Q: How can a nanobody grip a helical surface where greasy side chains lie among charged and polar ones? The target is an RNA polymerase sigma-70 region 2 domain-containing protein from Enterobacterales.

Target sequence: MTTSDVRSQLAAHLARLWRYGLILSHNRDIAEELVQSTCVRALERSAQFTPGTRIDRWLFTILHSIWISELRARHVRRGKASSKTTRTRHRRSRNE

Starting nanobody: QVQLAETGGGLVQPGGARTLSCAASESISKILLMGWYRQAPGKPRELVAEILSSGFTNYGDSLKGRFTISRDNAANTVNLQMNNLAPEDTALYYCNALLLRGDRLFEYWGQGTQVTVSS

Predicted structure:
Amino acid sequence: MTTSDVRSQLAAHLARLWRYGLILSHNRDIAEELVQSTCVRALERSAQFTPGTRIDRWLFTILHSIWISELRARHVRRGKASSKTTRTRHRRSRNE
Amino acid sequence: QVQLAETGGGLVQPGGARTLSCAASESISKILLMGWYRQAPGKPRELVAEILSSGFTNYGDSLKGRFTISRDNAANTVNLQMNNLAPEDTALYYCNALLLRGDRLFEYWGQGTQVTVSS
Repeated sequence: MTTSDVRSQLAAHLARLWRYGLILSHNRDIAEELVQSTCVRALERSAQFTPGTRIDRWLFTILHSIWISELRARHVRRGKASSKTTRTRHRRSRNE
Repeated sequence: QVQLAETGGGLVQPGGARTLSCAASESISKILLMGWYRQAPGKPRELVAEILSSGFTNYGDSLKGRFTISRDNAANTVNLQMNNLAPEDTALYYCNALLLRGDRLFEYWGQGTQVTVSS
């Protein structure tokens, strides 16, 4: 499937993706970010999409995967600061 | 409502190089995808290159790695570097943008800039 084909399929499913993002996140701004990222990821992977596959299921899987990764990243950001710090956390300036 | 303005077209000799630029009236970091298409007389419009807001790129099959698309966020442009140009690259080159607003996609096109490769 080409990127052009994925573009049309995205347009057909955006309203459903939007509602799903709201159900997952309970937050309009996060839902907007999820849908945007889903569109980006679907377009990136357009060459991996096999004709005959359920495009809606594929898109919803992408959105859900992004949501799960976002939850994990938020947990890491909140947790990681504590693991170093007691006092030292300028590790970025030091490239290992 | 996104306005797209192409520059950089013109006459070039075979084997030459040229850079096309597309300026957008909205921040390109918020545009889902921007790209270049081309159309030679009597032929269908075809994808040349596209770049996503993530930086990911795709190219048309017939380009053989001669073309490179990139973003310049400071200039708010998407640029197409074309190398080793041949007469078959003669076409009207169009900038294209795909924008997500709410739950809808909007597609915008520039007016096109002509690239002519001739001896």

A: It has to cover nonpolar patches without stranding the charges beside them. All structures and binding outcomes here are computed, and none has been measured. Numbering is sequential along each chain, with no antibody scheme. Substitutions are always in the nanobody, and each round is compared with the best design so far.

Q: What do L32S, L52G and N58Q do together?

A: Leu32 in CDR1 rests on target Cys39, Val40 and Leu43. In CDR2, Leu52 covers target Val40, Leu43 and Glu44, and Asn58 hydrogen-bonds to target Thr3. Predicted binding is much weaker, with no reliable pose. Removing both leucines probably uncovers a hydrophobic patch, though the three effects cannot be separated.

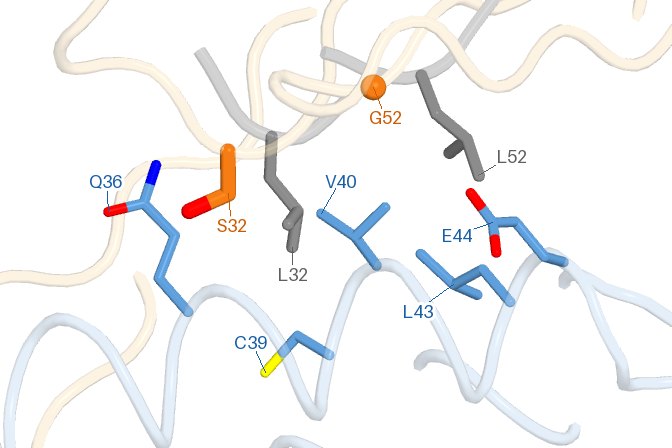
L32S and L52G near target Cys39, Val40, Leu43 and Glu44, with old side chains gray, new ones orange and target residues blue. The close-ups each come from a single predicted structure, whose polar contacts are dashed; some don't hold up in repeat predictions, and the text doesn't count them.

Q: What about S54A with L98Y?

A: Ser54 in CDR2 hydrogen-bonds to target Glu44, and Leu98 in CDR3 lies against target Arg7. The pair is expected to hurt badly, leaving the pose uncertain. Alanine lacks the hydroxyl, and tyrosine may crowd the arginine.

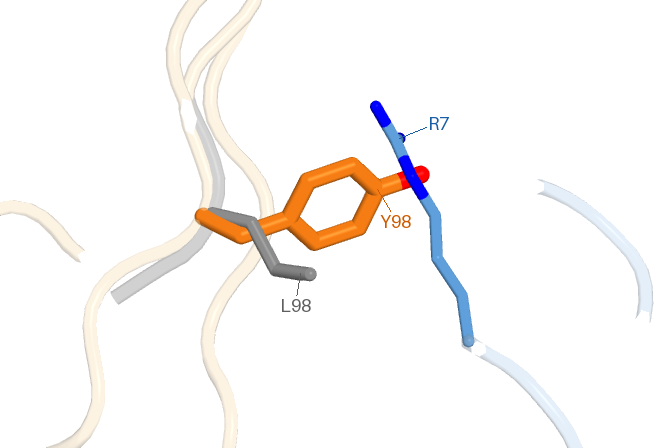
L98Y laid onto the earlier pose, beside target Arg7.

Q: And L100D?

A: Leu100 in CDR3 touches target Leu14, Val35 and Gln36. Predicted affinity is far lower, and no convincing complex emerges. Burying a carboxylate in these largely nonpolar surroundings is probably costly.

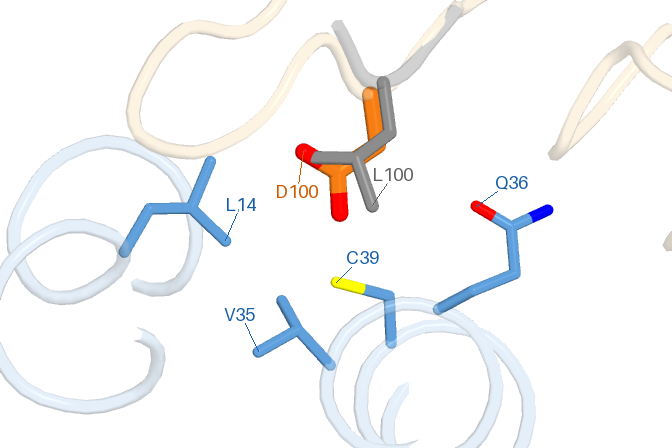
L100D laid onto the earlier pose, near target Leu14, Val35, Gln36 and Cys39.

Q: How does L100I fare?

A: It replaces the same leucine, against target Leu14, Val35 and Gln36. Predicted binding is stronger, so Ile100 is carried forward. It contacts target Gln36 and Cys39, and its differently branched hydrocarbon may fit this spot better.

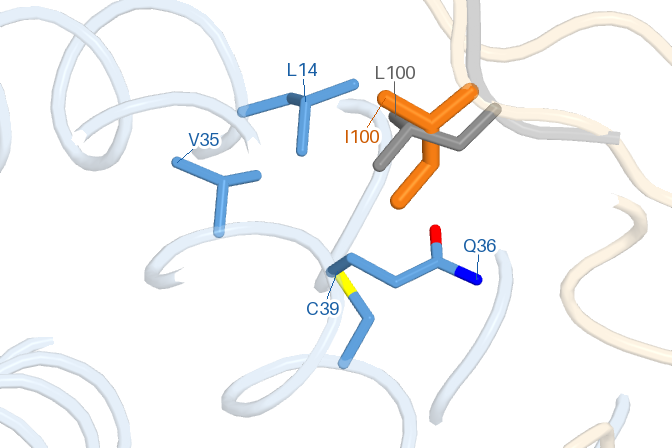
L100I near target Leu14, Val35, Gln36 and Cys39.

Q: What happens with K30Y, L32G and L98K?

A: Lys30 in CDR1 only grazes target Gln36, Leu32 covers target Cys39, Val40 and Leu43, and Leu98 meets target Arg7. Predicted affinity drops sharply, without a dependable pose. Glycine offers no side chain for packing, and lysine may repel the arginine, but neither is isolated.

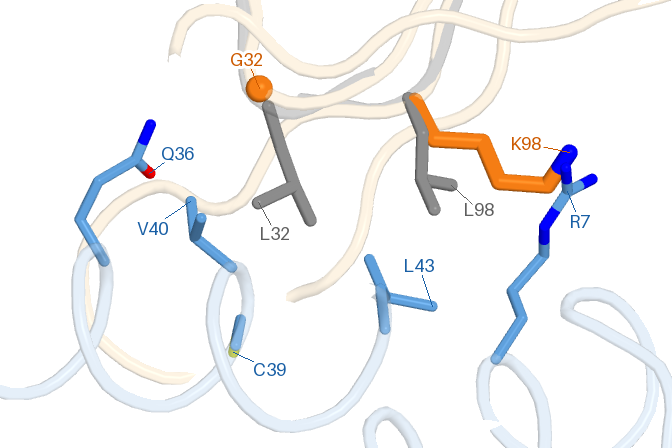
L32G and L98K laid onto the earlier pose, near target Arg7, Cys39, Val40 and Leu43.

Q: And L32D alone?

A: Again this is the leucine on target Cys39, Val40 and Leu43. The substitution is expected to hurt greatly, and the nanobody has no clear placement. Aspartate has roughly leucine's shape, so its charge and polarity are the likely trouble.

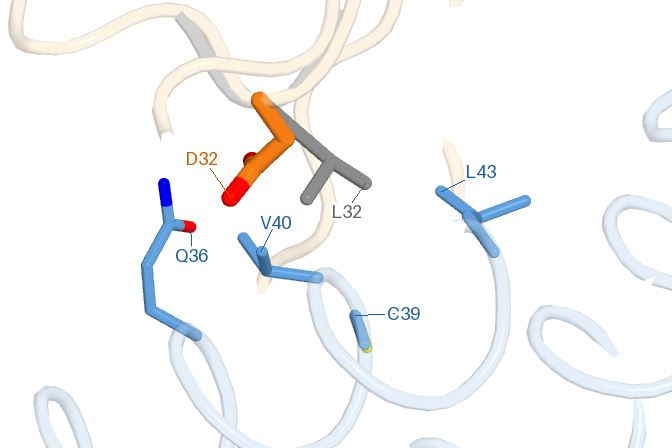
L32D laid onto the earlier pose, near target Cys39, Val40 and Leu43.

Q: What comes of S53D with S54V?

A: In CDR2, Ser53 brushes target Gln36 and Val40, while Ser54 bonds to target Glu44. Predicted binding is far weaker, with the pose unresolved. Valine cannot keep that hydrogen bond, and aspartate may be unwelcome near the glutamate.

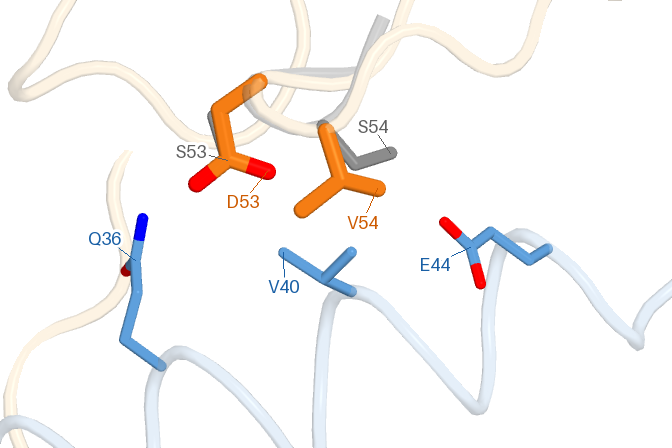
S53D and S54V laid onto the earlier pose, near target Gln36, Val40 and Glu44.

Q: What does K30S do?

A: Lys30 makes only glancing contact with target Gln36. Predicted affinity is about the same, and the substitution is not kept. Serine is just as marginal there, suggesting that this side chain contributes little.

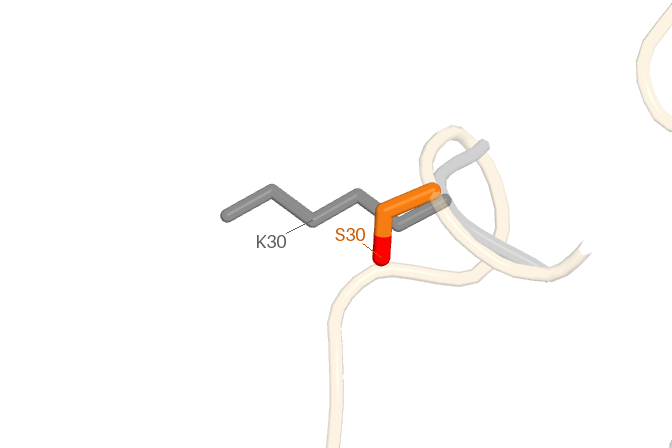
K30S, with no target residue close enough to be drawn.

Q: How about N96Y and D103P?

A: In CDR3, Asn96 hydrogen-bonds to target Arg7, and Asp103 sits against target Ala15 and Trp18. The pair is expected to help, and both are kept. Tyr96 only skims Arg7, Pro103 retains the Ala15 and Trp18 contacts, and the nanobody's Glu50 loses touch with target Thr3. Proline may suit that nonpolar surface and stiffen the loop, but neither substitution can take sole credit.

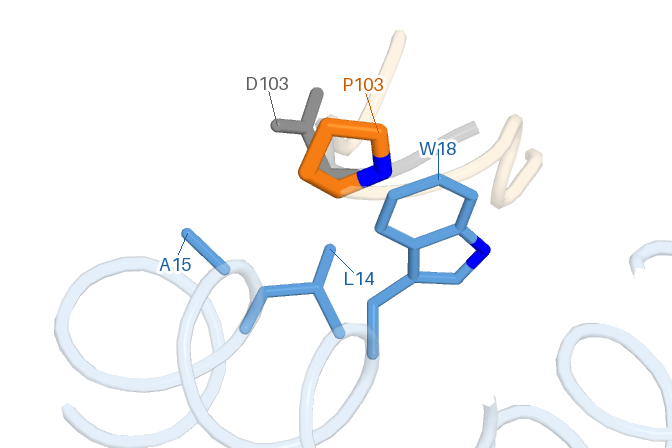
D103P near target Leu14, Ala15 and Trp18.

Q: And I100F?

A: In the current model, Ile100 contacts target Leu14, Val35 and Cys39. Predicted binding is weaker. Phenylalanine reaches target Leu14, Trp18, Glu32, Val35 and Gln36 but leaves Cys39. Despite its wider reach, the ring probably fits less comfortably.

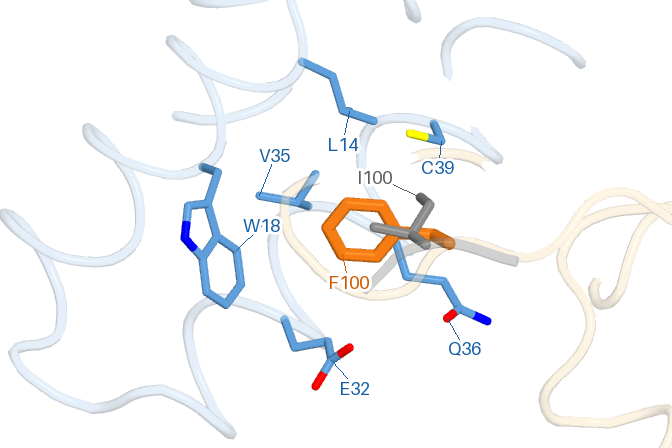
I100F among target Leu14, Trp18, Glu32, Val35, Gln36 and Cys39.

Q: What follows from L32N, N58M and P103N?

A: Leu32 covers target Cys39, Val40 and Leu43, Asn58 bonds to target Thr3, and Pro103 meets target Ala15 and Trp18. Predicted affinity is lower. Asn32 trades its packing for a hydrogen bond to target Gln36, Met58 scarcely reaches Thr3, and Asn103 touches target Leu14, Ala15 and Trp18. Ile100 gains a backbone bond to Gln36 but leaves target Leu14 and Val35. The new polar contacts apparently do not repay the losses.

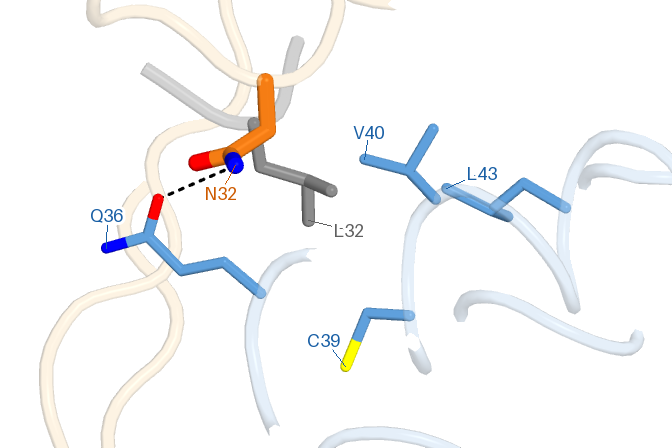
L32N near target Gln36, Cys39, Val40 and Leu43.

Q: What about N58D, L98K and R104P?

A: Asn58 bonds to target Thr3, Leu98 rests on target Arg7, and Arg104 in CDR3 grazes target Leu14. These are expected to hurt severely, and no trustworthy pose results. Lysine again risks repelling Arg7, though the aspartate or a proline-distorted loop could also be responsible.

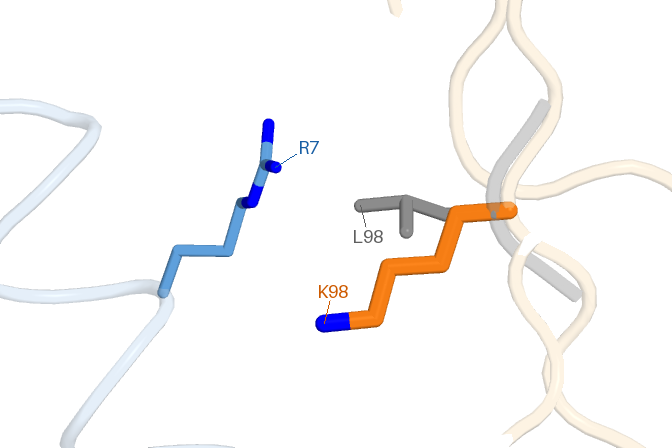
L98K laid onto the earlier pose, beside target Arg7.

Q: How does G102V do?

A: Gly102 in CDR3 makes a backbone hydrogen bond to target Glu32. Predicted binding is essentially unchanged, so glycine stays. Valine lies against target Trp18, Glu32 and Val35, perhaps just offsetting the lost bond.

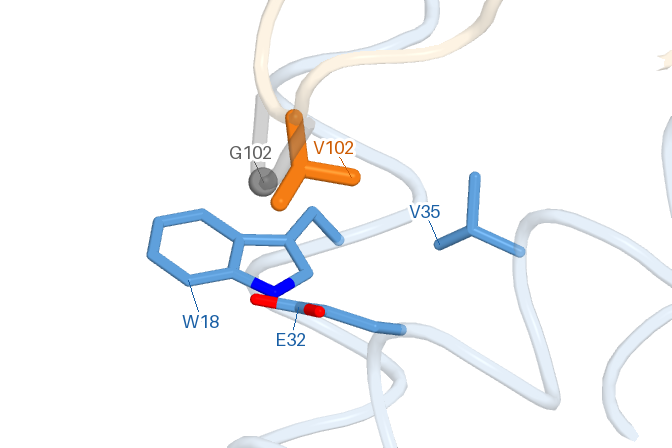
G102V near target Trp18, Glu32 and Val35.

Q: And E50L together with G102V?

A: Glu50 in CDR2 forms a salt bridge with target Arg7, and Gly102 bonds to target Glu32. Predicted affinity holds about level, and neither is kept. Leu50 just brushes target Thr3, Val102 packs as before, and Leu105 gains target Leu10. Meanwhile Ile100 leaves target Leu14 and Val35, and Pro103 leaves target Trp18. The salt bridge seems dispensable here.

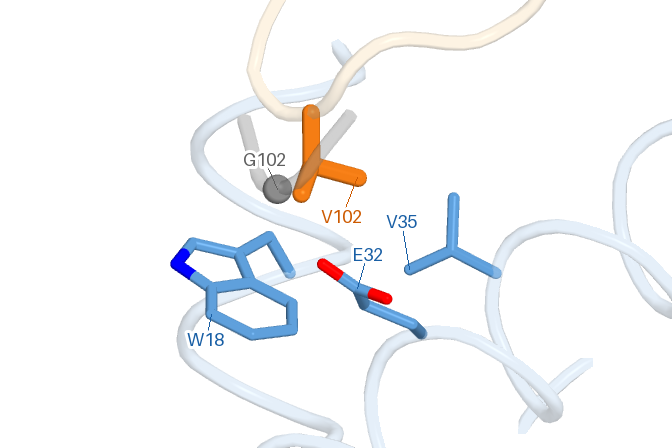
G102V beside target Trp18, Glu32 and Val35.

Q: What do K30S, L52V and G102V give?

A: At this stage, the backbones of Lys30 and Gly102 bond to target Gln36 and Glu32 respectively, and Leu52 touches target Leu43. Predicted binding is stronger, and all three are carried forward. Ser30 has no lasting contact, Val52 covers target Val40 and Leu43, and Val102 meets target Trp18, Glu32 and Val35. Pro103 gains a backbone hydrogen bond with target Ala15, Glu50 regains target Thr3, and Leu105 reaches target Leu10, while Ile100 leaves target Leu14 and Val35. K30S and G102V were each neutral earlier, which suggests L52V or the combination matters, but L52V is not isolated.

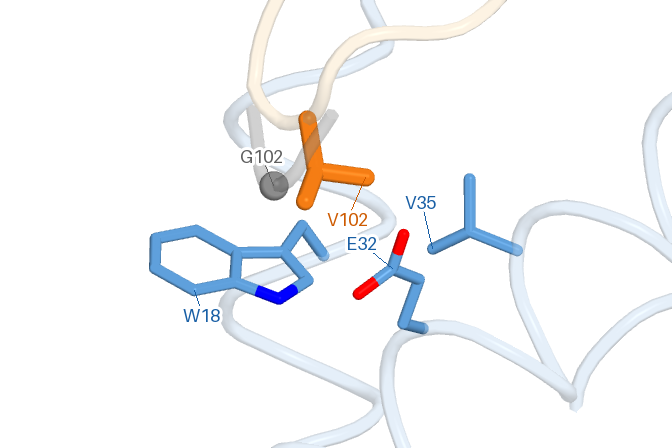
G102V with target Trp18, Glu32 and Val35.

Q: What about L33F?

A: Leu33 in CDR1 has only faint contact with target Arg7. Predicted affinity is much lower, with no credible pose. That contact does not explain the drop, though the ring might disturb neighboring residues.

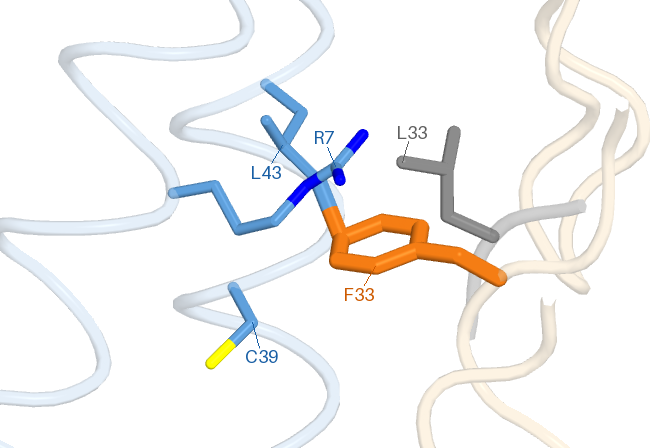
L33F near target Arg7, Cys39 and Leu43.

Q: Which design is best overall?

A: The one carrying K30S, L52V, N96Y, L100I, G102V and D103P. Its predicted binding is much stronger than the starting nanobody's, although confidence in the modelled interface is only moderate.

Final nanobody: QVQLAETGGGLVQPGGARTLSCAASESISSILLMGWYRQAPGKPRELVAEIVSSGFTNYGDSLKGRFTISRDNAANTVNLQMNNLAPEDTALYYCYALLIRVPRLFEYWGQGTQVTVSS

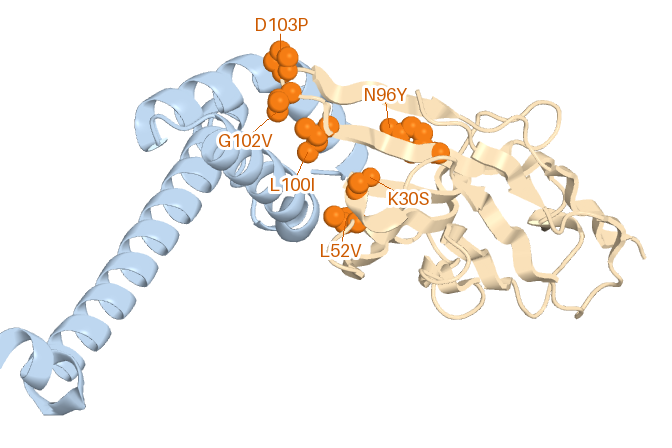
The final complex, with the target pale blue, the nanobody pale orange and side chains that differ from the start as orange spheres.

Q: What does this target want from a binder?

A: The predictions favor compact hydrophobic side chains on its nonpolar patches. Leu32 and Val52 cover target Val40 and Leu43, and Ile100 meets target Gln36 and Cys39. Val102, Pro103 and Leu105 spread over target Leu10, Ala11, Leu14, Ala15, Trp18 and Val35.

The favored design also gives polar groups partners. Ser54 bonds to target Glu44, with Phe56 packed alongside, and Glu50 and Asn58 bond to target Thr3. Framework Tyr37 and CDR3 Tyr96 hydrogen-bond to target Arg7, which Tyr96 and Leu98 also pack against.

The predictions disfavor aspartate at nanobody positions 32 and 100, and phenylalanine at 33 and 100. Less certainly, because these changes came in combinations, they argue against small or polar residues at 32, removing the hydroxyl at 54, and lysine or tyrosine at 98.